# Reading a nanobody interface on a Nudix hydrolase

The nanobody covered a patch of an alphaproteobacterial Nudix hydrolase domain-containing protein where a loop rich in proline and tryptophan, a helix and several strands come together.

Target sequence: MTGGPTTEAFHGAKVAILSGDSVVSLLRDDRPDIPWPGWWDLPGGGREGTESPEDTVIREVREETGLILAADRLFHRAAYDLPNGRGIFFAARWPGLRDADLALGEEGRRLILMPVTDFLSRPDVIPHFQDRLRRALG

Starting nanobody: QVQLVESGGGLVQPGGSLRLSCAASGFTFSEAVLTWVRQAPGKGPEWIAVIVGDRPRYRTDSTKGRFTISRDNAKNTLYLQMTSLKPEDTALYYCAKWETWDPKTDYRGPGTQVTVSS

Residues are numbered sequentially along each chain, not by an antibody scheme. All structures and effects came from computation rather than experiment. Each variant was built on and compared with the reference, the best design up to that point, beginning with the starting nanobody.

## 1. F27S

Phe27, in the binder's CDR1, rested against target Pro83. Changing it to serine left the modelled interface about as good as before. Ser27 had no lasting contact, while binder Arg55 gained a salt bridge to target Asp131 and binder Trp101 reached target Phe129. These gains may have offset the loss. The edit was not kept.

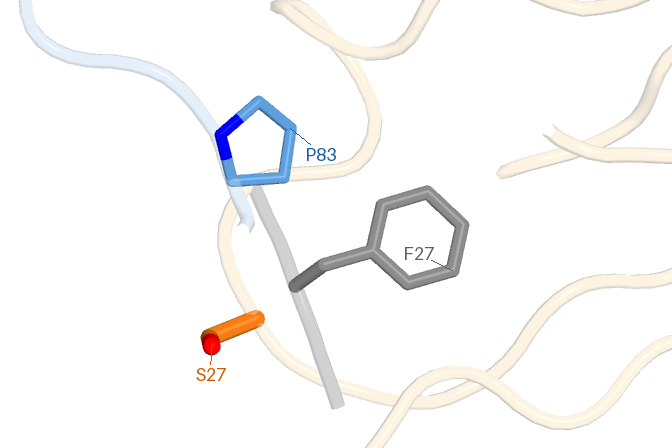
F27S beside target Pro83, with the old side chain in gray, the new one in orange and target residues in blue. Each close-up shows one of several predicted models, with close polar atoms joined by dashes; the text counts only contacts that most of the models share.

## 2. W98V

Trp98, in CDR3, lay against the target loop at Pro35, Trp36 and Pro37. Valine here was expected to reduce affinity sharply, and the edit was dropped. No reliable binding pose emerged. A small branched side chain probably could not replace the broad face that an indole offers to proline and tryptophan rings.

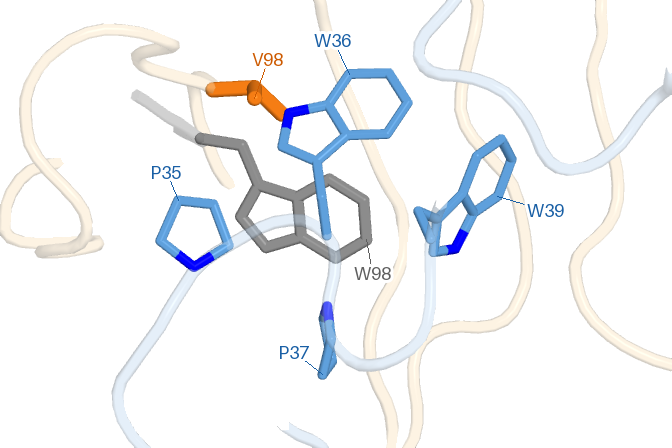
W98V with target Pro35, Trp36, Pro37 and Trp39.

## 3. R57I/W98Y

This variant replaced CDR2 Arg57, which touched target Trp39, and put tyrosine where binder Trp98 met target Pro35, Trp36 and Pro37. The modelled interface deteriorated severely, so the reference stood. The binder could not be placed with confidence. Tyrosine may have covered too little of the loop, but either edit could have been responsible.

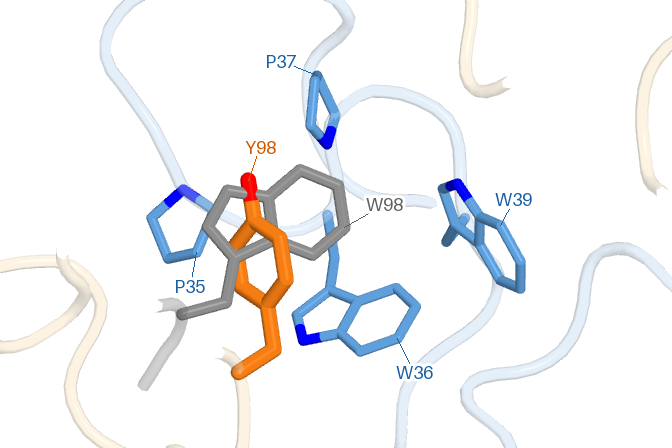
W98Y with target Pro35, Trp36, Pro37 and Trp39.

## 4. R57K/R59L

Two CDR2 arginines changed: Arg57, which leaned on target Trp39, and Arg59, which had no consistent partner on the target. The pair was expected to hurt and was discarded. Its pose was uncertain. Keeping a positive charge at position 57 was not enough in this combination, although the two effects could not be separated.

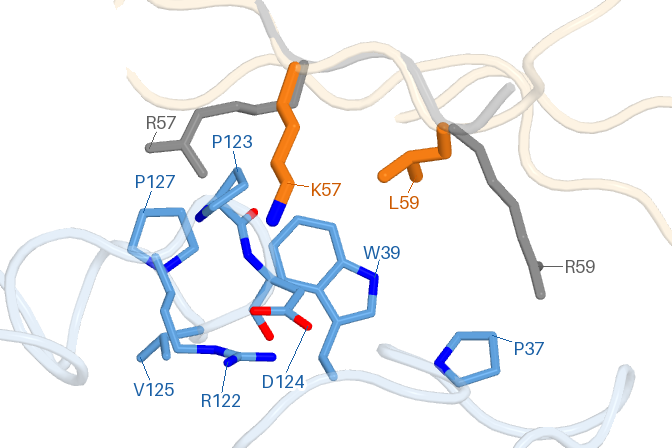
R57K/R59L laid onto the earlier design's pose, with target residues including Pro37, Trp39, Asp124 and Pro127.

## 5. V52N

Val52, in CDR2, sat against Pro127 of the target helix. With asparagine there, predicted affinity was essentially unchanged, and the reference kept valine. Asn52 touched the same proline, suggesting that this contact could accept a modestly sized polar side chain as well as a hydrophobic one.

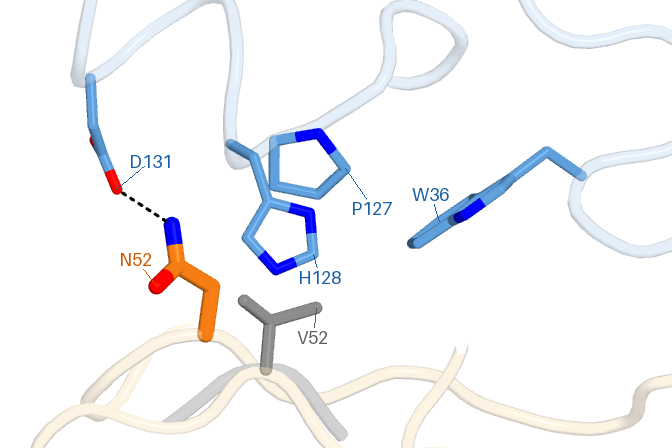
V52N with target Trp36, Pro127, His128 and Asp131.

## 6. P103L

Pro103, in CDR3, only grazed target Arg28 and Pro35. Leucine was expected neither to help nor to hurt, and was not carried forward. It contacted target Arg28, Trp36 and Ile126, and made a backbone hydrogen bond to Arg28. The contacts did not explain why this closer engagement brought no advantage.

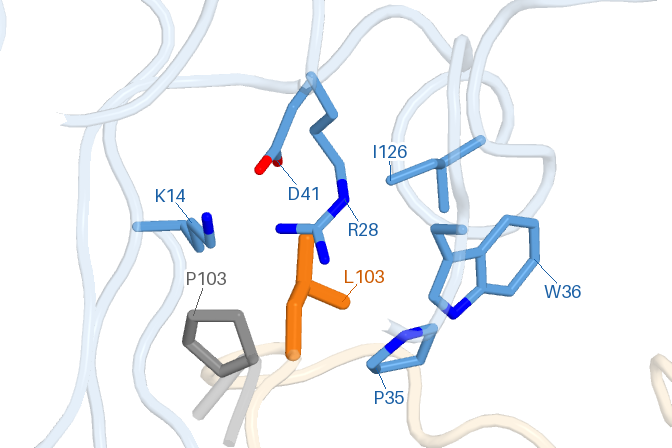
P103L with target residues including Arg28, Pro35, Trp36 and Ile126.

## 7. R59Y

Binder Arg59, which lacked a persistent target contact, was now changed alone, to tyrosine. A large loss of affinity was predicted, and arginine stayed. There was no dependable pose, and the contacts offered no explanation. An indirect role for Arg59, through charge or the shape of CDR2, would fit both this variant and R57K/R59L.

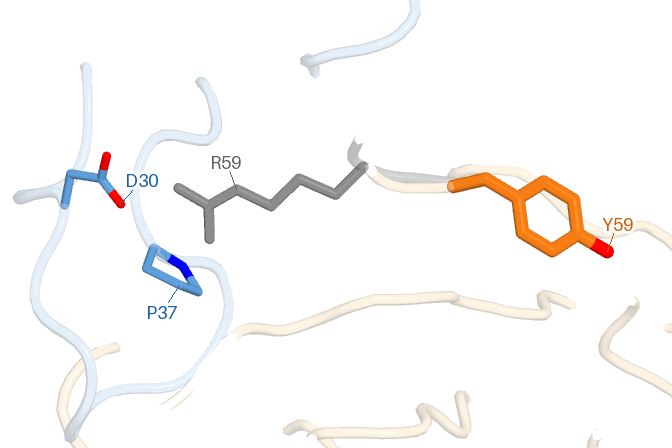
R59Y laid onto the earlier design's pose, with target Asp30 and Pro37.

## 8. E99A

Glu99, in CDR3, made a backbone hydrogen bond to target Trp36. The modelled interface held level when it was trimmed to alanine, and the reference remained as it was. Ala99 made the same bond, presumably because a main-chain interaction did not require the glutamate side chain.

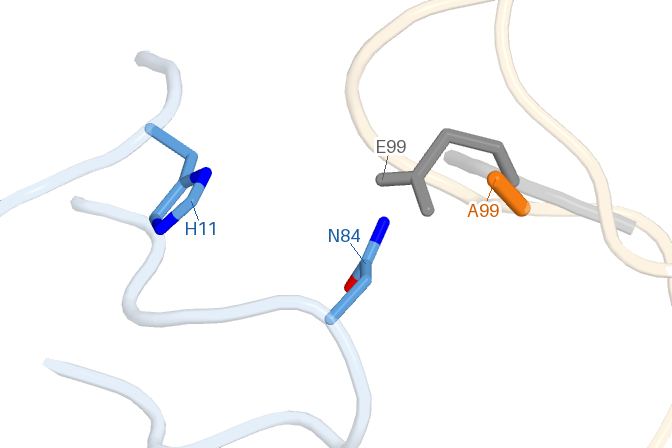
E99A with target His11 and Asn84.

## 9. W98F/W101D

Both CDR3 tryptophans were replaced. Trp98 had covered target Pro35, Trp36 and Pro37, while Trp101 had lain across target Gly12, Ala13, Lys14, Leu82, Gly87 and Ile88. Together the edits were expected to reduce affinity, and they were set aside. No trustworthy pose was obtained. Shrinking two large side chains may have removed too much packing, but neither edit could be blamed individually.

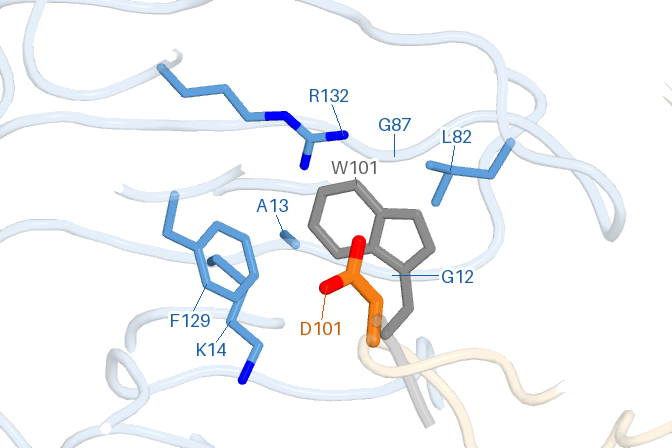
W101D with target residues including Gly12, Lys14, Leu82 and Arg132.

## 10. F27M/W98S

Methionine replaced binder Phe27, next to target Pro83, and serine replaced binder Trp98, on the target's Pro35–Pro37 loop. The modelled interface deteriorated, and neither edit was retained. The binder's placement was unresolved. Since F27S had been tolerated and W98V had not, losing the indole was the likelier cause, though this variant did not isolate it.

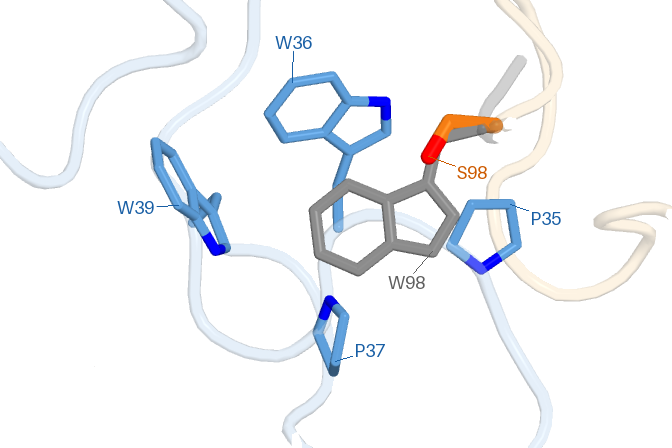
W98S laid onto the earlier design's pose, with target Pro35, Trp36, Pro37 and Trp39.

## 11. T100I

Thr100, in CDR3, touched His128 of the target helix. Isoleucine was expected to enhance affinity, and this variant became the reference. Ile100 kept that contact and also reached target Trp36, Leu82 and Phe129. A larger, nonpolar side chain probably filled this largely hydrophobic junction of loop, strand and helix more completely.

Other contacts shifted too. Binder Val52 moved from target Pro127 to His128, binder Arg57 hydrogen-bonded to target Gln130, and binder Trp98 added target Trp39. Framework Trp47 lost touch with target Pro37.

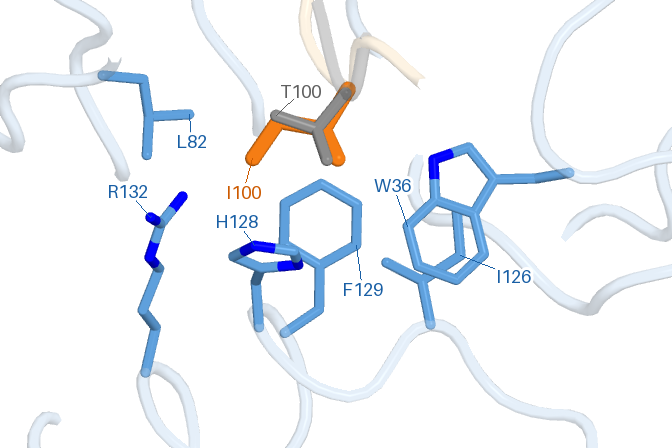
T100I with target residues including Trp36, Leu82, His128 and Phe129.

## 12. W98L

In the new reference, binder Trp98 spanned target Pro35, Trp36, Pro37 and Trp39. Substituting leucine was expected to hurt badly, so tryptophan remained. The model settled on no convincing pose. As with valine, hydrophobic character alone seemed insufficient for a surface that suited a large, flat ring.

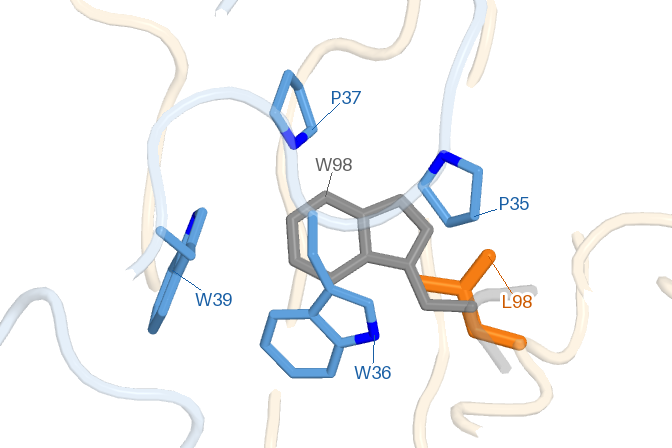
W98L with target Pro35, Trp36, Pro37 and Trp39.

## 13. W101D

Binder Trp101 now touched target Gly12, Ala13, Lys14, Leu82, Gly87, Ile88 and Arg132, and shared a main-chain hydrogen bond with target Gly46. With aspartate in its place, the modelled interface improved, and W101D joined T100I in the reference.

Asp101 still met Gly12 and Gly87 and formed a salt bridge with Arg132. That charge pairing plausibly outweighed the lost packing. Binder Trp47, Val52 and Arg57 regained their original target contacts, while the Arg57 bond to target Gln130 and the Trp98 contact with target Trp39 disappeared. The contrast with W98F/W101D may have reflected keeping Trp98, having Ile100, or both.

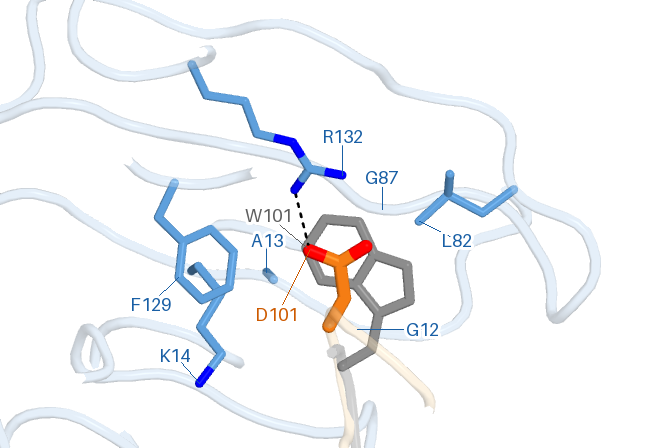
W101D with target residues including Gly12, Lys14, Gly87 and Arg132.

## 14. R57F/E99D

Binder Arg57, resting on target Trp39, became phenylalanine. Binder Glu99, which now touched and hydrogen-bonded to target Asn84 besides its backbone bond to target Trp36, became aspartate. The combination was expected to help, and both edits entered the reference.

Phe57 contacted target Trp39 and Pro127, ring-shaped partners that suit an aromatic side chain. Asp99 kept the backbone bond and still touched Asn84, but hydrogen-bonded to target His11, while binder Lys97 took up a hydrogen bond to Asn84. The gain could have come from the packing, the rearranged polar contacts, or both.

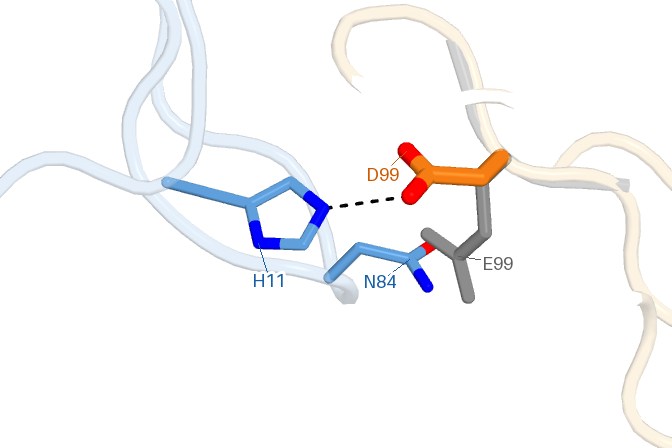
E99D with target His11 and Asn84.

## 15. I100F

Binder Ile100 nestled among target Trp36, Leu82, His128 and Phe129. Enlarging it to phenylalanine was expected to reduce affinity greatly, and the edit was rejected. Phe100 retained only Leu82 and Phe129, and neighbouring Asp99 lost its interactions with target His11, Trp36 and Asn84. New contacts from binder Val50 and Val52 to target Trp36, and a salt bridge from binder Arg55 to target Asp131, did not compensate. The rigid ring was probably too bulky and displaced this part of CDR3.

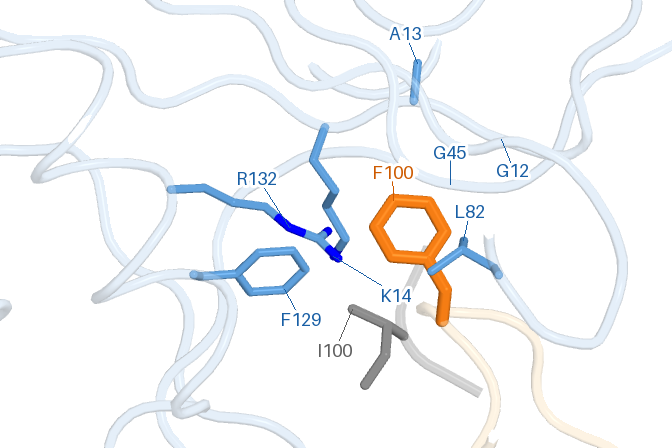
I100F with target residues including Lys14, Leu82, Phe129 and Arg132.

## What this target wants from a binder

The best design carried R57F/E99D/T100I/W101D. Its modelled interface was much improved over the start, and its pose was predicted with confidence.

Final nanobody: QVQLVESGGGLVQPGGSLRLSCAASGFTFSEAVLTWVRQAPGKGPEWIAVIVGDRPFYRTDSTKGRFTISRDNAKNTLYLQMTSLKPEDTALYYCAKWDIDDPKTDYRGPGTQVTVSS

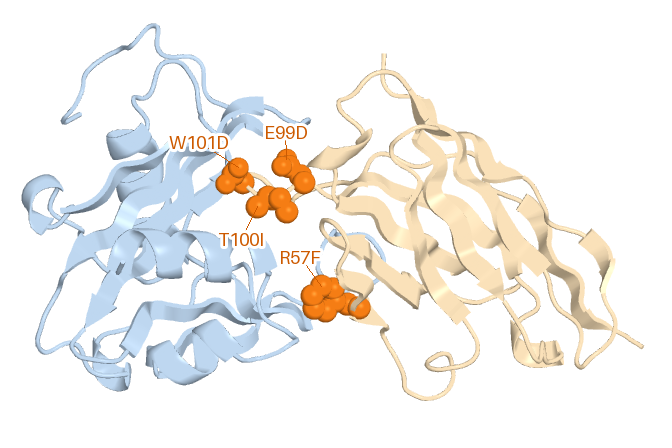
The whole final complex, with the target in pale blue, the binder in pale orange and the side chains that differ from the start as orange spheres.

The predictions favored an interface carried mainly by CDR3: tryptophan at 98 against the target's Pro35–Pro37 loop, a medium-sized aliphatic residue at 100 in the hydrophobic junction, and a small acidic residue at 101 facing target Arg132. They also favored, as a pair, phenylalanine at 57 against target Trp39 and Pro127 and aspartate at 99 near target His11. Binder positions 27, 52 and 103 tolerated the single edits tried.

The changes to avoid, on these predictions, were replacing Trp98, putting a bulky ring at 100, and replacing Arg59, which appeared to matter even without a steady target contact.